User: The target is acyl carrier protein from Novosphingobium sp. B1: MTLPDYITRYLRNPLICPRQDRITDPLATWSDLGMHDGARDLARWEIAMLIEDETGCPMIADDVIEKWETLADVAEAAMWFEGVVV

My starting design is a 91-residue minibinder: VAKAYRDFSFSKADAKAVFRYLIRRFKELQQEKKKLKKKKKSKRAKERVKKIEKLLKRLKKFIVDLAEYIQKTSGDDYSEEEKLLKEVLAQ

The two are predicted to dock like this:
């Protein structure tokens, strides 16, 4: 289970993700990545918008986005929404 | 004394650098919102605007908190950050 390149590219900014060495760990939480509270909110919503733009899927509901805690959650979401779009 | 700010664990990043980045993202999201409002027609665009508005509210709160932290920890060299903060607060 791997992150799409467009999400990995977003996370490759050390101002967003201080623990660059943890980006390949699917169990890493936002806290494990060293993200401050503002970065976590920004990351969740921006990643959701990246998925929406890349896949063309319906707008991802806020309560779905708020459940994302790990990089595996994000990767699974991206795979799911890619599968929804024909 | 630095306020106990919940998540300022930036092992690699200067708080000022993060602040400037967040200000830039705030402005970029504002511009995206304005572009989408000009389109107005689609349900998708209206939903994106609402999502951006929620994100901007969250981001503004965090930017204000980070600015307070910088002001209290950076001595008198705060003028650029104060200008940027004022631009955000005017929104």
């Amino acid at each position: 289970m791997t992150l799409p390149d467009y999400i990995t590219r977003y996370l490759r900014n050390p101002l967003i993700c201080p623990r660059q060495d943890r980006i390949t760990d699917p169990l890493a939480t936002w806290s494990d990545l060293g993200m401050h509270d503002g970065a976590r909110d920004l990351a969740r919503w921006e990643i959701a918008m990246l998925i929406e733009d890349e896949t063309g899927c319906p707008m991802i509901a806020d309560d779905v986005i708020e459940k994302w805690e790990t990089l595996a959650d994000v990767a699974e979401a991206a795979m799911w929404f890619e599968g929804v779009v024909v | 004394v630095a306020k106990a700010y919940r998540d300022f664990s930036f092992s690699k990043a200067d708080a000022k650098a993060v602040f400037r980045y967040l200000i830039r993202r705030f402005k970029e999201l504002q511009q995206e919102k304005k572009k989408l409002k000009k389109k107005k027609k689609s349900k998708r665009a209206k939903e994106r605007v609402k999502k951006i508005e929620k994100l901007l509210k969250r981001l503004k709160k965090f930017i204000v908190d980070l600015a307070e932290y910088i002001q209290k920890t950076s001595g008198d060299d705060y003028s650029e950050e104060e200008k940027l903060l004022k631009e955000v607060l005017a929104q």

Where does it sit?

Reply: Its second helix lies along the target's hydrophobic L42, W45, M49 and M59, bordered by acidic D41, E52, D53 and D62. Its first helix reaches target L15, I16 and E46. All structures and outcomes here are computed, with nothing measured experimentally.

User: I'll name mutations on the binder and their contact partners on the target. D14 has no steady partner, while K51 touches W45 and M49, salt-bridges E52 and hydrogen-bonds to I60's backbone. Can I order D14E with K51M without losing binding?

Reply: Yes, binding is predicted to improve, making this the running best. M51 trades the polar bonds for packing against W45, M49 and M59. Methionine plausibly suits that greasy patch, though D14E may contribute.

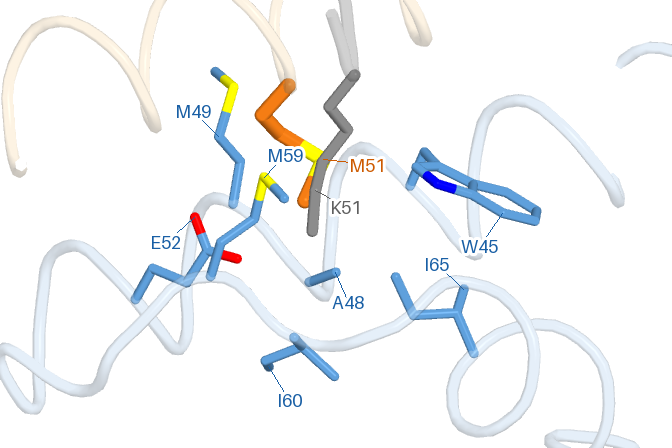
K51M near target W45, M49, E52 and M59, with the old side chain gray, the new orange and target residues blue. Only one of the repeated predictions is pictured each time, with dashes for its possible hydrogen bonds; the text follows the consensus of the predictions, so the two can differ.

User: M51K reverts that methionine, and S79E changes a loop residue without steady contacts. True or false: compared with the running best, binding changes very little.

Reply: False; predicted binding deteriorates. K51 regains its bonds to E52 and I60, which apparently don't repay the cost of partly burying a charge.

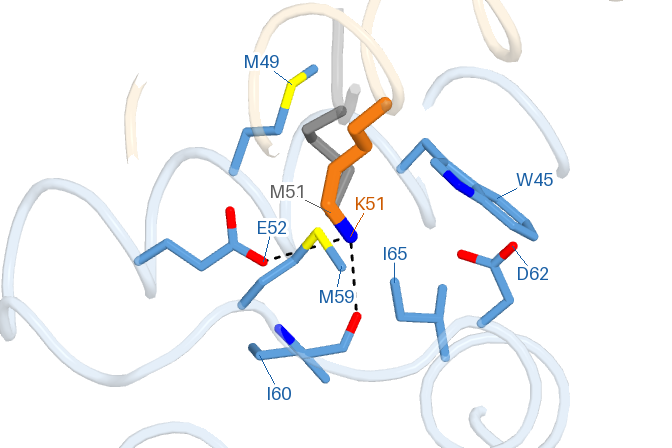
M51K near target W45, M49, E52 and I60.

User: F10, in a loop, currently has no steady partner, and F62 rests on G38 and A39. Which way does affinity move with F10W and F62L?

Reply: Sharply downward, in the prediction. W10 reaches H36, and L62 touches G38 and L42. A flat ring may cover the small G38 and A39 better, but either mutation could be responsible.

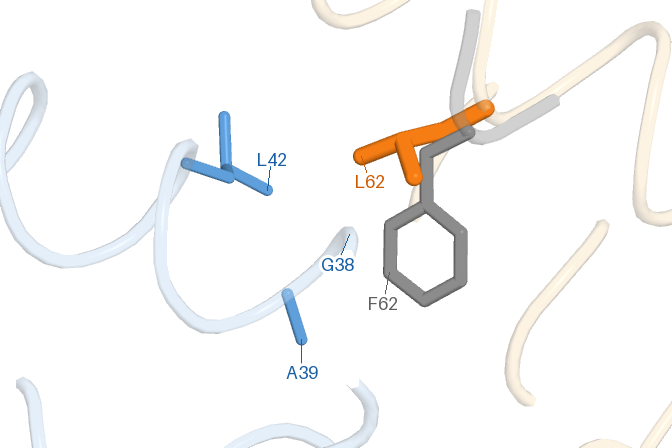
F62L near target G38, A39 and L42.

User: A17 grazes L15, and M51 lies against W45, M49 and M59. Can I safely order A17E with M51F?

Reply: No, binding is expected to drop. E17 still grazes L15, and F51 adds A48 and I65, but binder E47 loses its bond to M59's backbone. The rigid ring may displace its neighbors.

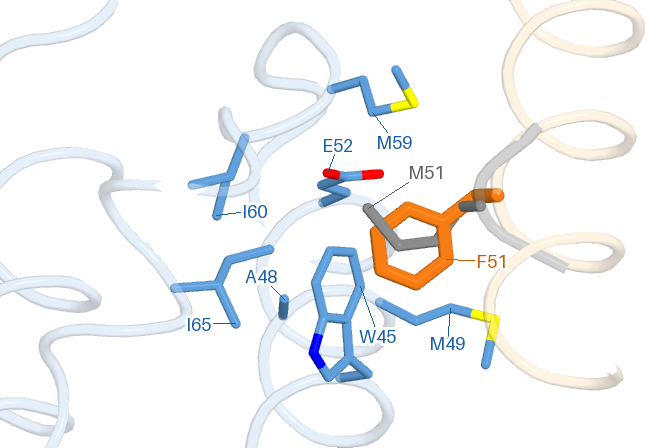
M51F near target W45, A48, M49 and I65.

User: R48 touches M49 and pairs with D53, while R58 lies on D41 and W45. True or false: R48Y with R58Y changes little.

Reply: False; predicted binding deteriorates greatly. No reliable placement emerges, perhaps because two positive charges vanish opposite an acidic surface.

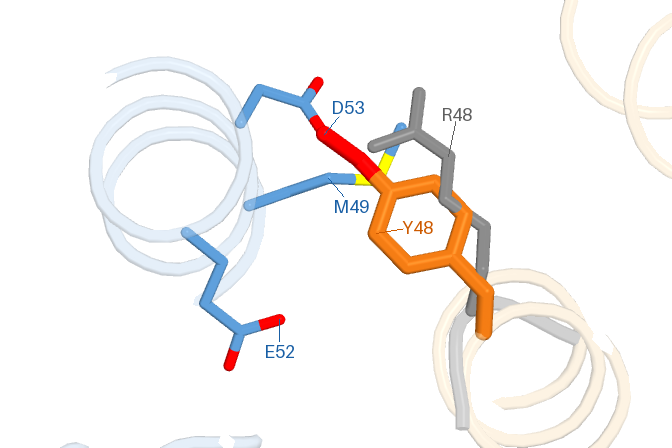
R48Y near target M49, E52 and D53.

User: E47 touches M59 and bonds to its backbone, and I52 brushes M49. Where does affinity go with E47T and I52F?

Reply: Downward, as modelled. F52 packs against M49, and T47 still touches M59 but loses the hydrogen bond, possibly because threonine is too short.

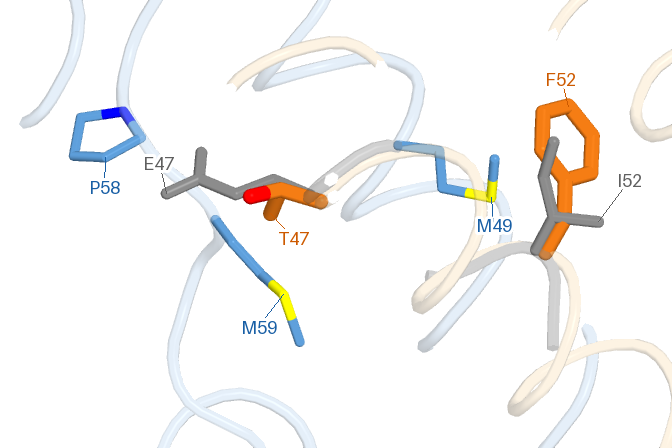
E47T and I52F near target M49, P58 and M59.

User: Y5 lacks steady contacts, while Y21, on the first helix, covers L15 and I16. Can I order Y5H with Y21H without worry?

Reply: No, predicted binding drops. H5 remains unengaged, and H21 only skims N13, L15 and I16. The smaller, more polar ring probably covers this loop less well.

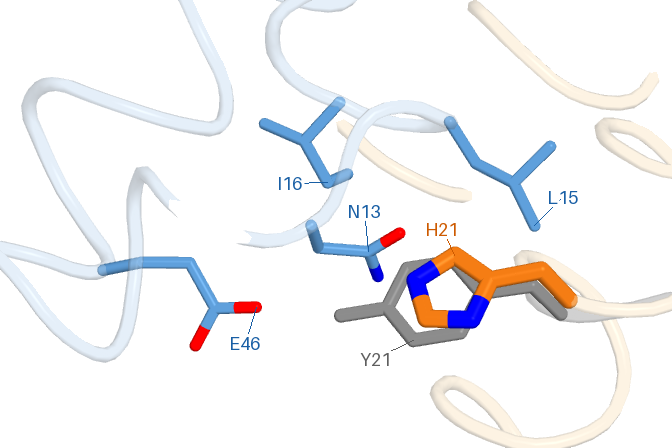
Y21H near target N13, L15 and I16.

User: R25 salt-bridges E46, and L55 sits against W45, E46 and M49. True or false: R25M with L55F hardly matters.

Reply: False; computed binding deteriorates severely, with no dependable arrangement of the complex. The lost charge pair, crowding at binder position 55, or both could explain it.

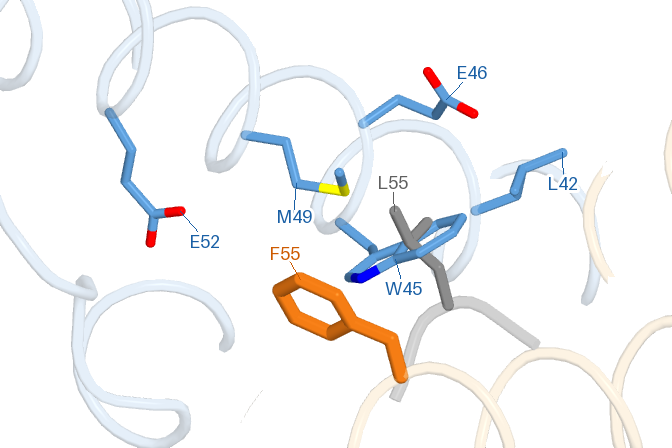
L55F near target W45, E46 and M49.

User: E47 holds M59's backbone, and M51 touches W45, M49 and M59. Which direction does affinity take with E47M and M51I?

Reply: Steeply downward, by prediction. M47 touches P58 and M59 without the hydrogen bond, and I51 loses W45. Branched isoleucine may lack methionine's reach.

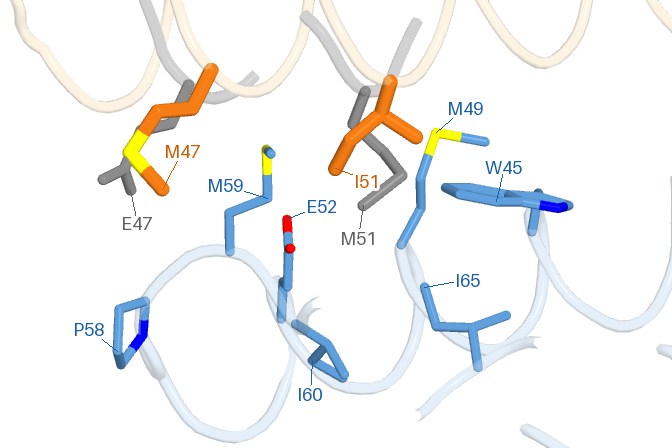
M51I and E47M near target W45, M49, P58 and M59.

User: K54 leans on W45 and salt-bridges D62, while L59 touches L42. Can I order K54Y with L59M and keep binding?

Reply: No, binding is predicted to fall. The new methionine keeps L42, and Y54 keeps W45 but swaps D62 for a hydrogen bond to E66, possibly a poor substitute for the charge pair.

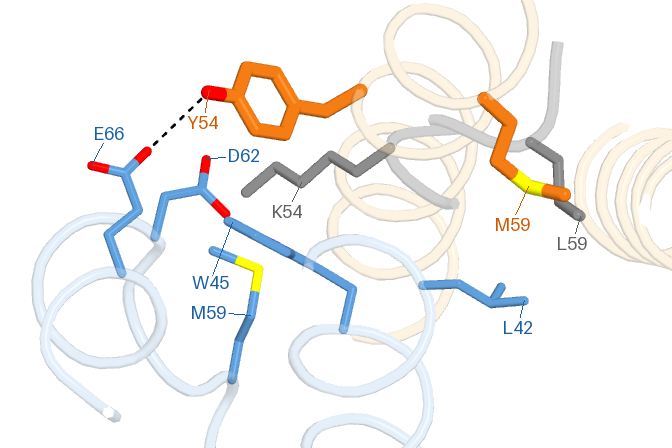
K54Y and L59M near target L42, W45, D62 and E66.

User: K54I replaces that same lysine, and L55F the leucine against W45, E46 and M49. True or false: together they change binding very little.

Reply: False; modelled binding deteriorates sharply. I54 keeps W45 but loses D62, while F55 adds L42. Again, lost charge and added bulk are both suspects.

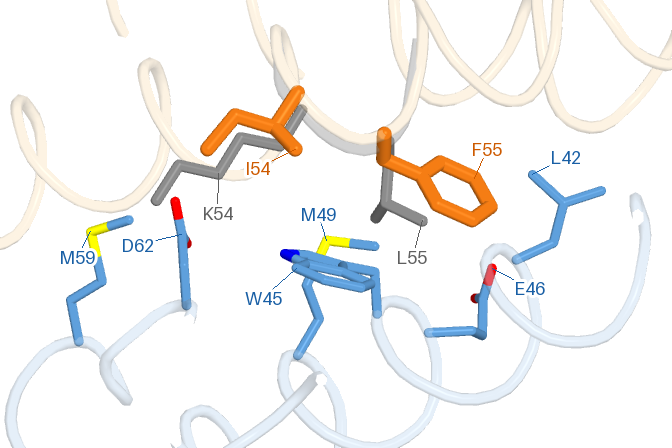
L55F and K54I near target L42, W45 and D62.

User: E47 bonds to M59's backbone, and R48 meets M49 and D53. Which way does affinity move with E47Q and R48K?

Reply: Upward in the prediction, so this design becomes the running best. Q47 hydrogen-bonds to E52 and C57's backbone and touches P58 and M59, while K48 keeps the D53 salt bridge. A neutral amide probably suits these acidic surroundings, though neither mutation is tested alone.

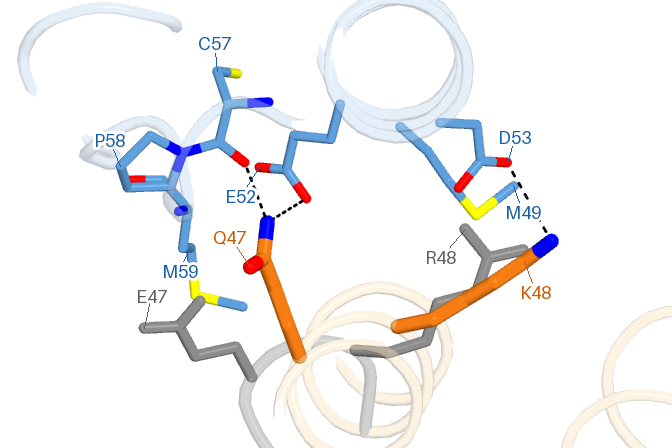
E47Q and R48K near target E52, D53, C57 and P58.

User: R44 bonds to the backbones of E52, G56 and C57, and K48 pairs with D53. Can I safely order R44Y with K48L?

Reply: No, expected binding drops heavily, and the binder finds no convincing position. Tyrosine probably cannot reproduce arginine's hydrogen bonds, and leucine cannot form a salt bridge.

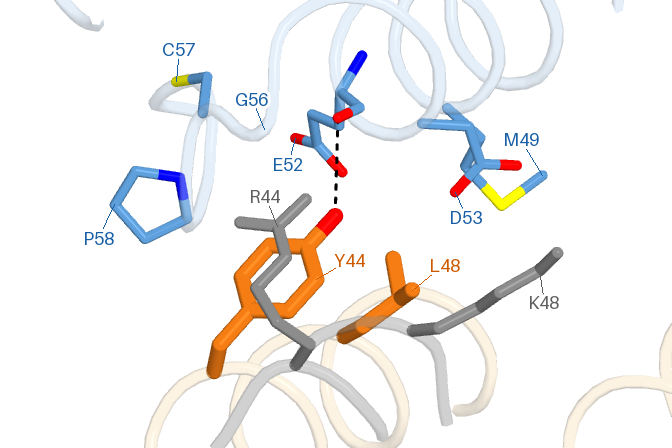
R44Y and K48L near target E52, D53, G56 and C57.

User: Q47 bonds to E52 and C57, and L59 touches L42. True or false: Q47L with L59D makes little difference.

Reply: False; predicted binding deteriorates badly, leaving no trustworthy pose. Leucine's side chain cannot hydrogen-bond, and aspartate is probably unwelcome beside hydrophobic L42.

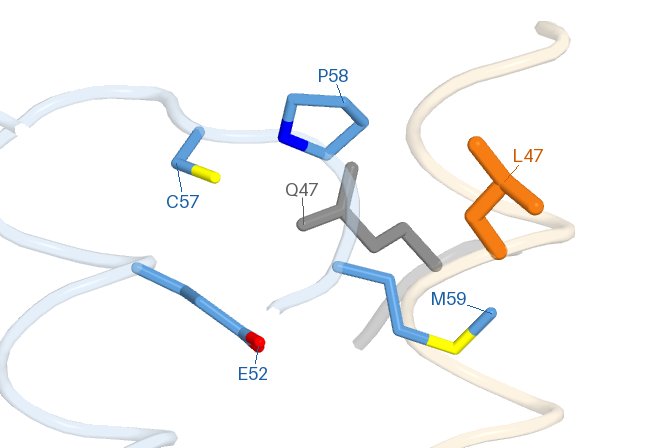
Q47L near target E52, C57, P58 and M59.

User: L55 meets W45, E46 and M49, while R58 touches W45 and now salt-bridges D41. Where does affinity go with L55G and R58I?

Reply: Nowhere much, as computed, so the running best stays. G55 only grazes W45, but I58 packs against D41, L42 and W45, and binder L29 reaches W45. The new packing may offset the losses.

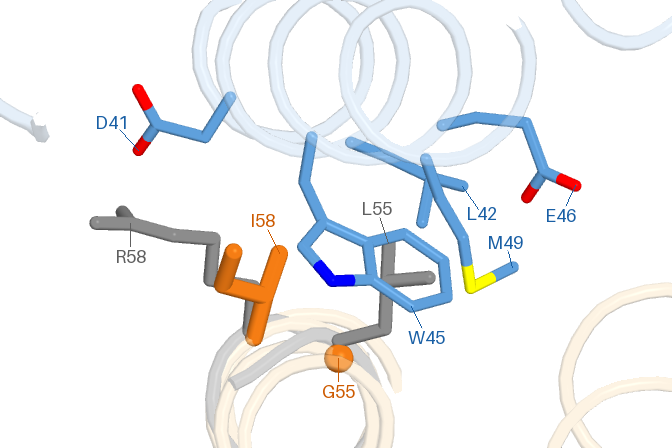
R58I and L55G near target D41, L42 and W45.

User: K12 has no steady partner, and K50 touches M59. Can I order K12E with K50E without losing binding?

Reply: Yes, predicted binding holds about steady, though the running best is unchanged. E12 stays unengaged and E50 still touches M59, suggesting that contact needs no particular charge. Binder R58 loses its bridge to D41.

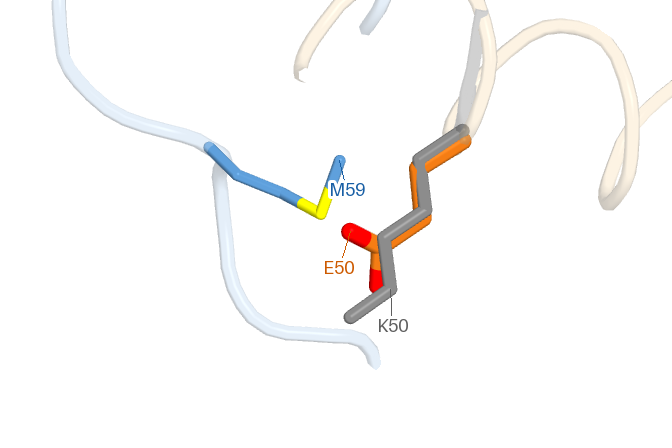
K50E near target M59.

User: R44 grips the backbone at E52, G56 and C57, and I52 brushes M49. True or false: R44N with I52A changes little.

Reply: False; modelled binding deteriorates greatly. Neither new residue holds a contact, the binder shifts, and its Q47 loses E52, C57 and P58. Asparagine is probably too short to anchor this end.

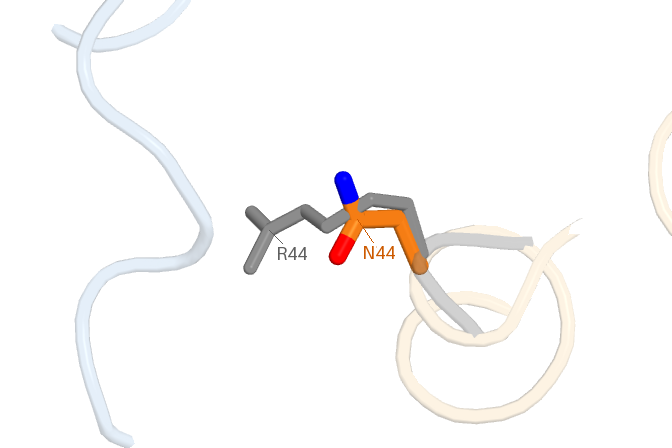
R44N, with the old binder laid onto the new pose and no target residue close enough to draw.

User: K50 touches M59, and F62 now covers H36, G38, A39 and L42. Which way does affinity move with K50W and F62Q?

Reply: Far downward, by prediction. W50 keeps M59, but Q62 retains only G38. Losing the ring's broad surface is a plausible cause, though tryptophan may share the blame.

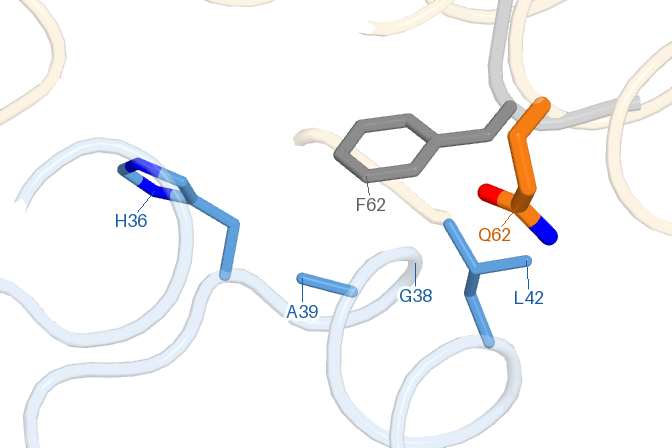
F62Q near target H36, G38, A39 and L42.

User: V18 touches L15, and L55 meets W45, E46 and M49. Can I order V18L with L55V without worry?

Reply: Yes, binding is predicted to improve, giving a new running best. Both residues keep their partners, while binder K48 gains M49, M51 loses W45 and R58 loses its D41 bridge. These contacts don't clearly explain the gain.

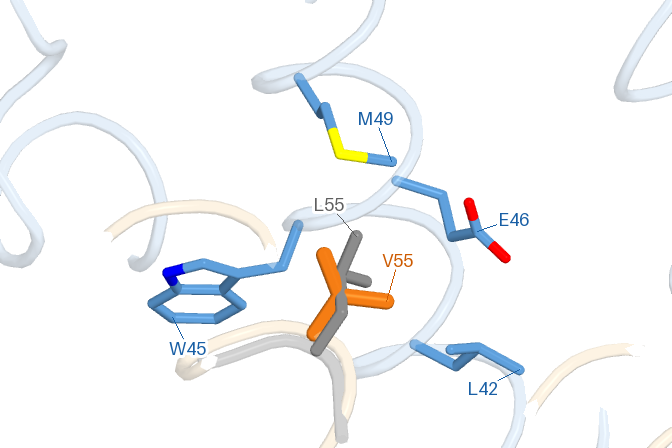
L55V near target L42, W45, E46 and M49.

User: Which design is best overall?

Reply: The one carrying D14E, V18L, E47Q, R48K, K51M and L55V: VAKAYRDFSFSKAEAKALFRYLIRRFKELQQEKKKLKKKKKSKRAKQKVKMIEKVLKRLKKFIVDLAEYIQKTSGDDYSEEEKLLKEVLAQ

It is predicted to bind far better than the start, with a confidently modelled interface.

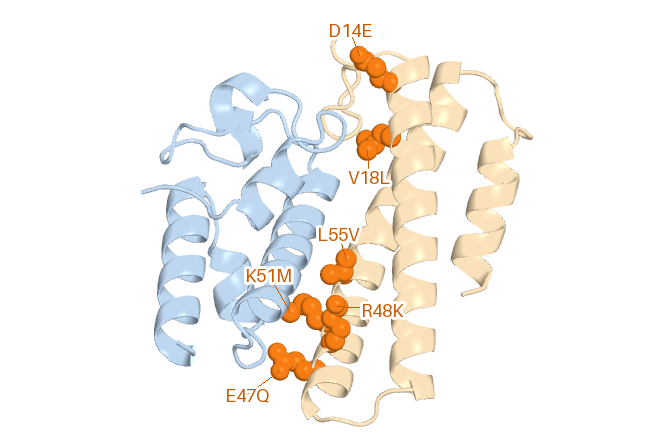
The final complex, with the target pale blue, the binder pale orange and side chains that differ from the start as orange spheres.

User: What does this target want from a binder?

Reply: The mutations come in pairs, so single-position preferences are inferences. The predictions favor a hydrophobic center of moderate bulk, with binder M51 against target A48 and M49, V55 against W45 and M49, and L59 against L42. On the flanks, they favor aromatic F62 over target G38 and A39, and L18 and Y21 at the target's L15 loop.

Around that center, they favor long polar side chains: binder R44 bonding to the target backbone, neutral Q47 beside E52, and positive R25, K48 and K54 facing target E46, D53 and D62 respectively. Binder positions 12, 50 and 58 appear more tolerant of losing their positive charge.

The predictions discourage removing those polar anchors, putting phenylalanine at binder position 51 or 55, placing charge at 51 or 59, and replacing the aromatic side chains at 21 and 62 with smaller ones.